# Designing a minibinder against a Gilliamella apicola protein

The target is a condensation domain-containing protein from Gilliamella apicola.

Target sequence: MNNSNNTGFPMSDMQKAYWINITDGILENSSRIQYYCEYELSEFDLDKFKIAWNKVVNRHDMLRTVALDGGKQQILDHLEHDLLVYTDLRELEQTKKQEIYDAIQDKLSHRKFNCSELPQLDFHSLHDTAATKFILNLNMWAIDAPSVNTIPLVFS

Starting binder: SAKILRFRANGKRYRLEFRPDRVEIRVGNRKVFLLNAIDRLLLAALRFTLRQMGISRRKTERVMRRVRRLLAQ

Structure prediction before any mutation:
């Protein structure tokens, strides 16, 4: 046992179950659990979003966790900034808007998270004239109950 | 064909739709997919998600009993 390099702390039993299913790859995508969420907002204020998001990340350190060998995990000091992928649809024809949305949904539905490195989530916004669609995709391995409840509050 | 279950909680109307590769949850301006779930993990993830949406333990278990009955058909 090497005590001089022991960092991190144990995963929960639920996290271990997700981790095994994600890393084994026995069934392509059939064993992974992802929380994919879309919000339709009449207005989106990027500056207000950034402020609220920084508060969420500071409050919920599991959003900054990575898996280590031996069923352990480690919380890193900070999440990379600028995780939001901004897409402007406002001057595009409707068929192109749908094509872009479908491609993003398909990409995120097949997103293969690496539990060993950040990020454990994806953010996308699709901005149209009348509304903004905001997409959040989470690796359920890393996300605890308070994080899931807090993220939607960013938009209120 | 798709299996659908509707219920009310906390003054809101919820619609659950069960598809072969996902469960869609619609409430207000939110649409949530539980993707890539297998049957056992799907039910656990759904219960967890309903609780995180603020639905009480008691109401959540009542909804989950209805879900199990629906999926057993």

All structures and binding changes here are computed predictions, not measurements.

## The binder's pairing strand and helix

The first step combines Asn29→His, Val32→Lys, Gln52→Leu and Gly54→Leu. Binder Asn29 hydrogen-bonds to target Glu40, Val32 rests on target Tyr35 and Cys37, Gln52 meets target Ala145, Val148 and Asn149, and Gly54 grazes that same Asn149. Should we expect these mutations to leave binding intact, or change it?

Change it, for the worse, in the prediction. The binder cannot be placed reliably, so no contacts explain the loss, and the starting design stays.

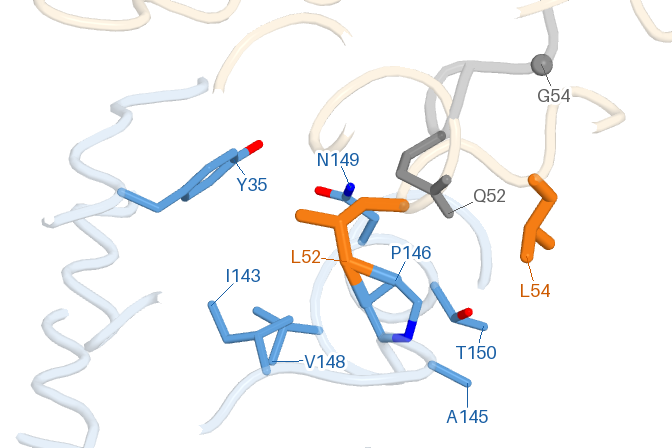
Gln52→Leu and Gly54→Leu near target Ala145, Val148 and Asn149, with old side chains gray, new ones orange and target residues blue. Here and below, any dashes link polar atoms that lie close in one sampled model; only those that persist from model to model count as bonds in the text.

Next come Leu35→Ile and Gln52→Asn. Binder Leu35 pairs its backbone with target Gln34 and touches target Tyr36 and Ser109, while Gln52 lies against target Ala145 and Val148. Is this variant predicted to be the better binder?

Yes, far better, and it becomes the best design so far. Ile35 keeps the pairing and contacts target Gln34 and Ser109; Asn52 has no steady partner. Binder Lys31, Phe33 and Leu34 gain contacts with target Tyr101, Gln105 and Tyr35, respectively. The strand may sit better, though neither mutation can be credited alone.

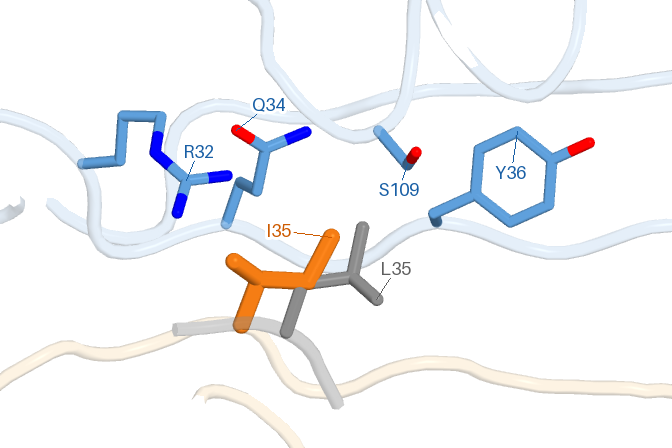
Leu35→Ile beside target Gln34, Tyr36 and Ser109.

Now take Arg30→Met, Lys31→Arg, Phe33→Tyr and Phe48→Ile. In order, the old residues contact the target at Tyr35 and Tyr39; Glu38 and Tyr101; Tyr36 and Gln105; and Met140. Is this set an upgrade?

Yes, a predicted upgrade, and all four carry forward. Met30 retains only target Tyr39, Arg31 keeps the salt bridge to target Glu38 and hydrogen bond to Tyr101, and Tyr33 stays on target Tyr36. Ile48 meets target Met14, while binder Ala45 picks up target Met140, perhaps reflecting a better-seated helix.

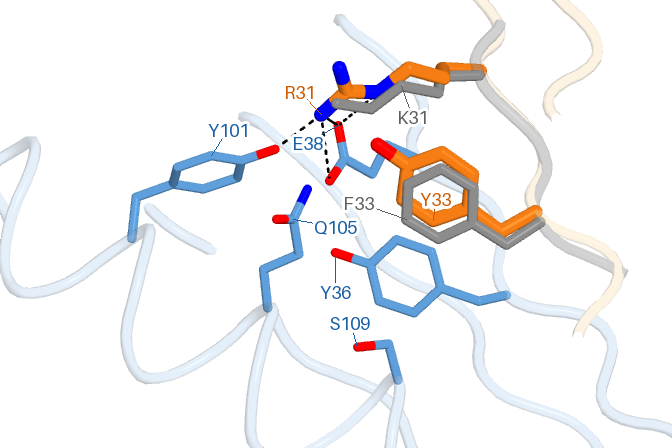
Lys31→Arg and Phe33→Tyr near target Tyr36, Glu38 and Tyr101.

Met30→Ile and Tyr33→Ser replace strand residues lying against target Tyr39 and Tyr36, respectively. Would this variant bind less well than the best design so far?

Yes, it is expected to bind much less well. Ile30 still reaches target Tyr39, but Ser33 keeps only its backbone bond. Losing the aromatic packing is a plausible cause.

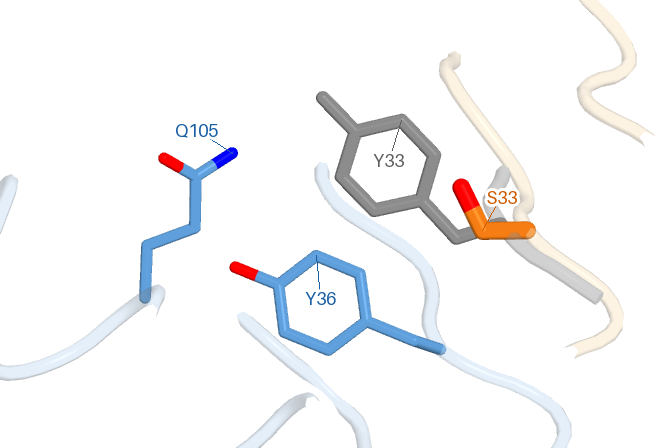
Tyr33→Ser beside target Tyr36 and Gln105.

## Around target Ser109 and Val148

Consider Ile35→Arg with Asn52→Tyr. Binder Ile35 engages target Gln34 and Ser109, while Asn52 only brushes target Ala145 and Asn149. Does binding hold steady or shift?

Predicted binding falls sharply. Arg35 hydrogen-bonds to target Ser109 but loses the backbone pairing with Gln34, and Tyr52 spreads across target Tyr35, Ile143, Val148, Ile151 and Pro152. Either the broken pairing or the added bulk could be responsible.

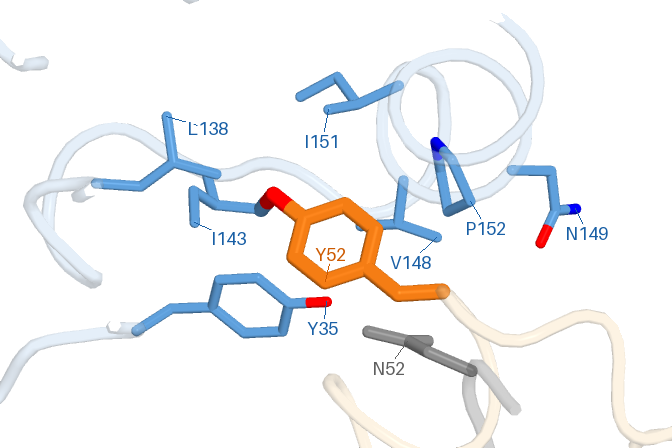
Asn52→Tyr among target Tyr35, Ile143, Val148 and Pro152.

Asn52→Leu alters that lightly engaged helix position alone. Does it make a better binder?

No, it is predicted to be far worse. Leu52 contacts target Ile143 and Val148, while binder Ala45 loses target Met140, as in the previous step. A hydrophobic group here may draw the helix out of position.

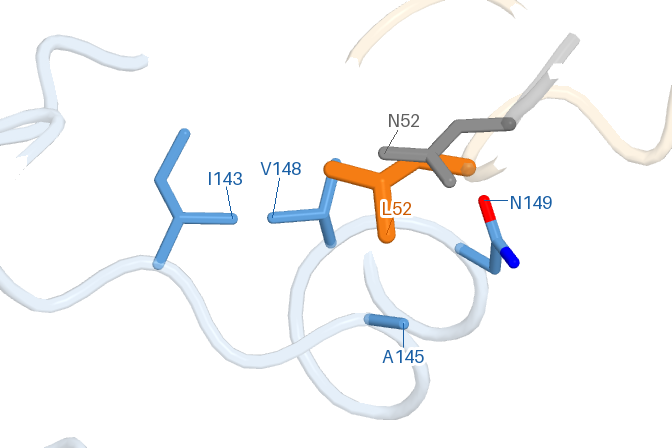
Asn52→Leu near target Ile143 and Val148.

Arg22→Tyr sits on another binder strand, where the arginine just skims target Ser109 and His110. Is it an upgrade over the best design so far?

No, it is a computed downgrade. Tyr22 finds no lasting contact, and binder Arg31 loses its hydrogen bond to target Tyr101, suggesting an indirect effect.

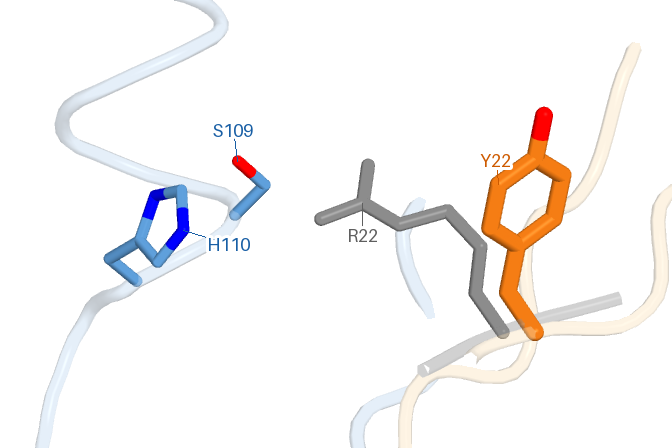
Arg22→Tyr near target Ser109 and His110.

Ile35→Leu restores the original residue beside target Gln34 and Ser109, and Ala37→Met enlarges a loop residue that grazes target Arg32. Would the pair bind less well?

Yes, far less well in the model. Leu35 keeps the same partners as isoleucine, and Met37 reaches target Ser30. These contacts do not explain the drop.

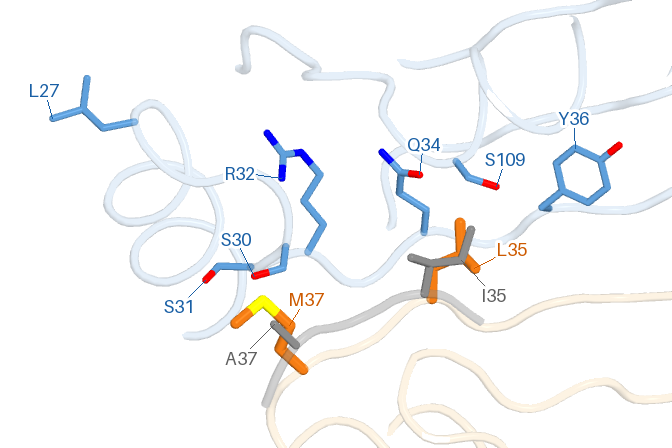
Ile35→Leu and Ala37→Met near target Ser30, Arg32, Gln34 and Ser109.

Arg22→Ser and Ile35→Ser shorten two side chains by target Ser109, with Ile35 also resting on target Gln34. Should we expect binding to stay intact, or change?

It is predicted to change, much for the worse. Ser22 has no stable contact, and Ser35 keeps the backbone bond without any packing. Serine may be too small to fill isoleucine's place, though both mutations could contribute.

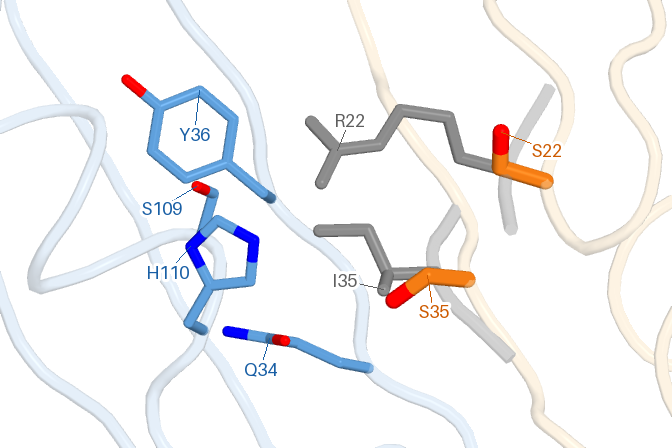
Ile35→Ser and Arg22→Ser near target Gln34, Ser109 and His110.

## The target's Tyr35 strand and its surroundings

Val32→Trp enlarges a strand residue nestled against target Tyr35 and Cys37. Is this the better binder?

No, it is predicted far worse. Trp32 keeps both partners and adds target Val148 and Pro152, but binder Ala45 loses target Met140 and binder Asn36 loses target Ile33. The large ring probably forces the interface to rearrange.

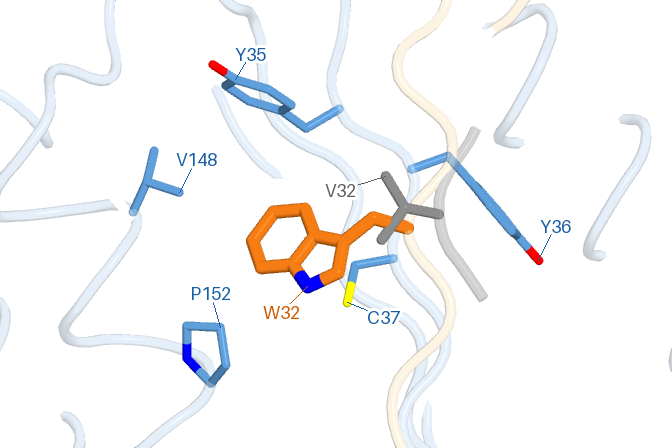
Val32→Trp among target Tyr35, Cys37, Val148 and Pro152.

Leu34→Gln puts a polar amide where leucine leans on target Tyr35. Is that an upgrade?

No, it is a large predicted downgrade, with no dependable bound arrangement. There are no new contacts to inspect, but the position likely needs a hydrophobic side chain.

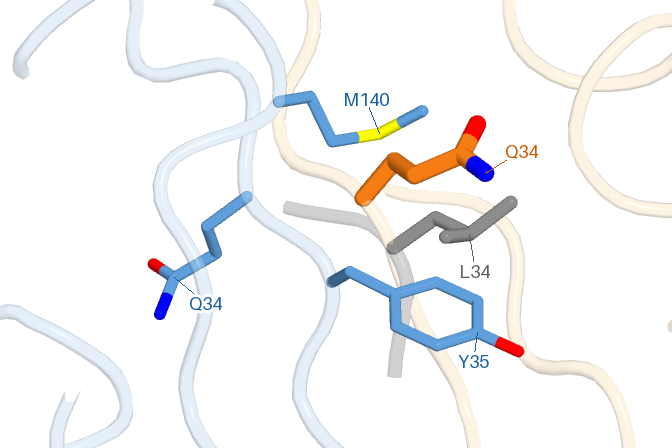
Binder Leu34→Gln near target Gln34, Tyr35 and Met140.

Arg22→Leu returns to the arginine at the fringe of target Ser109 and His110. Would this variant bind less well?

Yes, modelled binding is weaker, and Leu22 makes no consistent contact. Every replacement tried here removes a positive charge, which may matter at a distance; the contacts give no clear explanation.

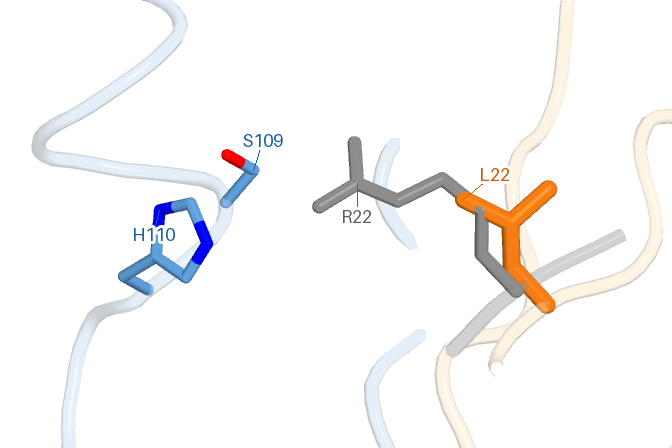
Arg22→Leu beside target Ser109 and His110.

In Asp21→Thr with Thr49→Trp, the binder's loop aspartate has no regular partner, and its helix threonine touches target Tyr35. Is binding left intact, or changed?

Changed, and computed to be far worse. Thr21 reaches target Asn29, and Trp49 both touches and hydrogen-bonds to target Tyr35. Binder Ala45 loses target Met140, so tryptophan may displace the helix, although its effect is not isolated.

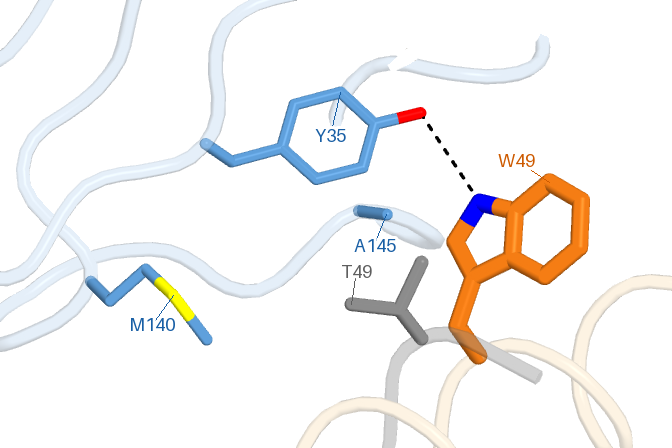
Thr49→Trp near target Tyr35, Met140 and Ala145.

The next step joins Val32→Tyr, Leu34→Met, Ala45→Met and Ile48→Leu. The old strand pair covers target Tyr35 and Cys37, and the helix pair covers target Ile33, Met140 and Met14. Is the combination predicted to bind better?

No, far worse. Tyr32 keeps only target Cys37, Met34 stays on target Tyr35, Met45 keeps only target Met140, and Leu48 loses target Met14. Crowding is possible, but no single mutation can be blamed.

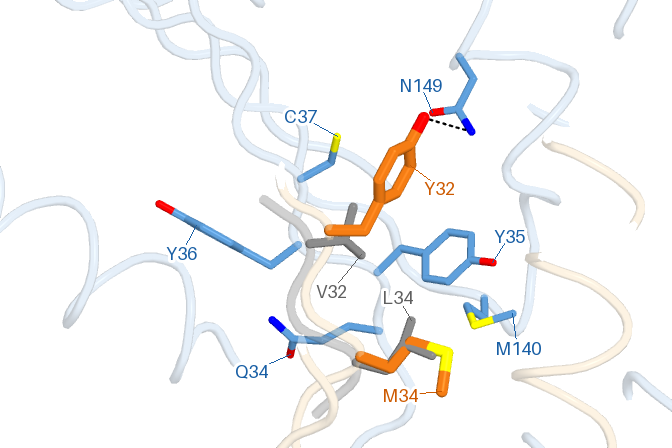
Val32→Tyr and Leu34→Met near target Tyr35, Cys37 and Met140.

Tyr33→Ile removes the ring lying on target Tyr36, while Asn52→Thr alters the residue brushing target Ala145 and Asn149. Do they upgrade the best design so far?

No, the model gives a steep downgrade. Binder Ile33 still pairs with and touches target Tyr36, and Thr52 presses against target Ala145, Val148 and Asn149. A preference for an aromatic at 33, or for asparagine at 52, would fit the earlier steps.

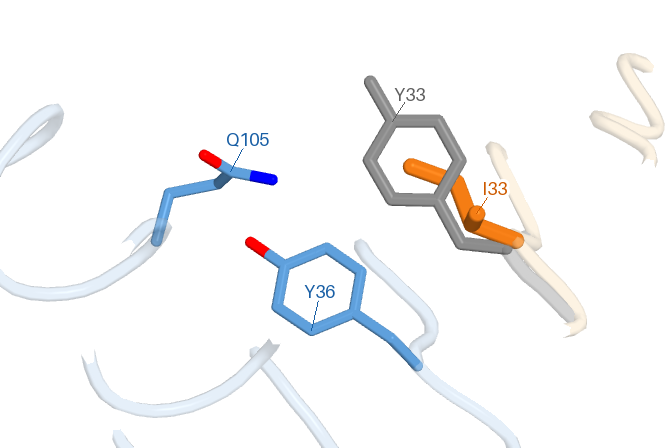
Binder Tyr33→Ile beside target Tyr36 and Gln105.

## Around target Arg32 and Met140

Asn36→Gly removes a loop side chain that rests on target Arg32 and Ile33. Would this variant bind less well?

No, it is predicted to bind better, and becomes the best design so far. Gly36 hardly reaches target Arg32, but binder Asp39 now forms a salt bridge with it. Binder Ala45 gains target Tyr18, while binder Thr49 loses target Tyr35. Glycine's small size and flexibility may let the opposite charges meet.

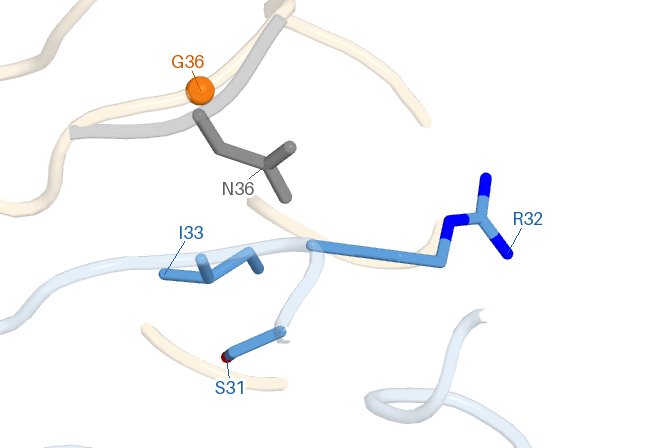
Asn36→Gly beside target Ser31, Arg32 and Ile33.

Ala45→Leu enlarges the helix residue now tucked against target Tyr18 and Met140. Should binding stay intact, or change?

Expected binding changes greatly, for the worse. Leu45 keeps only target Met140, and binder Leu41 and Asn52 lose target Arg32 and Pro146, respectively. Alanine probably lets the helix approach more closely.

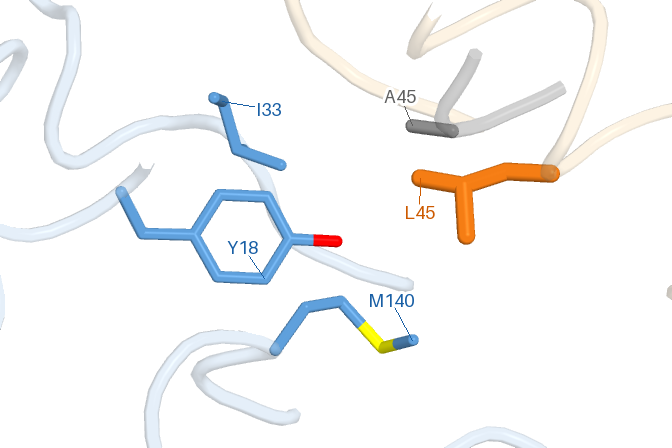
Ala45→Leu near target Tyr18, Ile33 and Met140.

## The whole interface

The best design overall carries Arg30→Met, Lys31→Arg, Phe33→Tyr, Leu35→Ile, Asn36→Gly, Phe48→Ile and Gln52→Asn. Its interface is modelled confidently, and its predicted binding is far better than at the start.

Final binder: SAKILRFRANGKRYRLEFRPDRVEIRVGNMRVYLIGAIDRLLLAALRITLRNMGISRRKTERVMRRVRRLLAQ

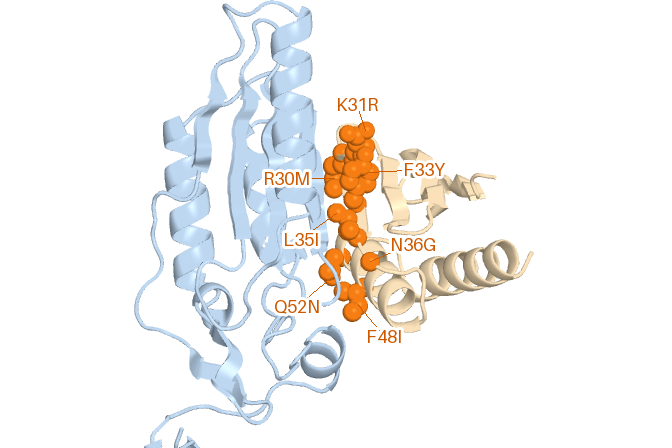
The final complex, with the target pale blue, the binder pale orange and side chains that differ from the start as orange spheres.

The predictions favor a binder whose positions 29, 31, 33 and 35 pair backbones with target Glu40, Glu38, Tyr36 and Gln34. Along that strand they favor a positive charge at 31 for target Glu38, compact valine at 32 and hydrophobic leucine at 34 against target Tyr35. An aromatic at 33 and isoleucine at 35 also look preferred, on evidence from combined mutations.

Elsewhere on the binder, they favor arginine at 22, and glycine at 36 with Asp39 bridging to target Arg32. The helix does best with small Ala45 against target Tyr18 and Met140, Ile48 on target Met14, and polar Asn52, which ends up hydrogen-bonded to target Asp144. They argue against bulk at 32, 45 and probably 49, glutamine at 34, and large hydrophobic residues at 52, even where such mutations add contacts.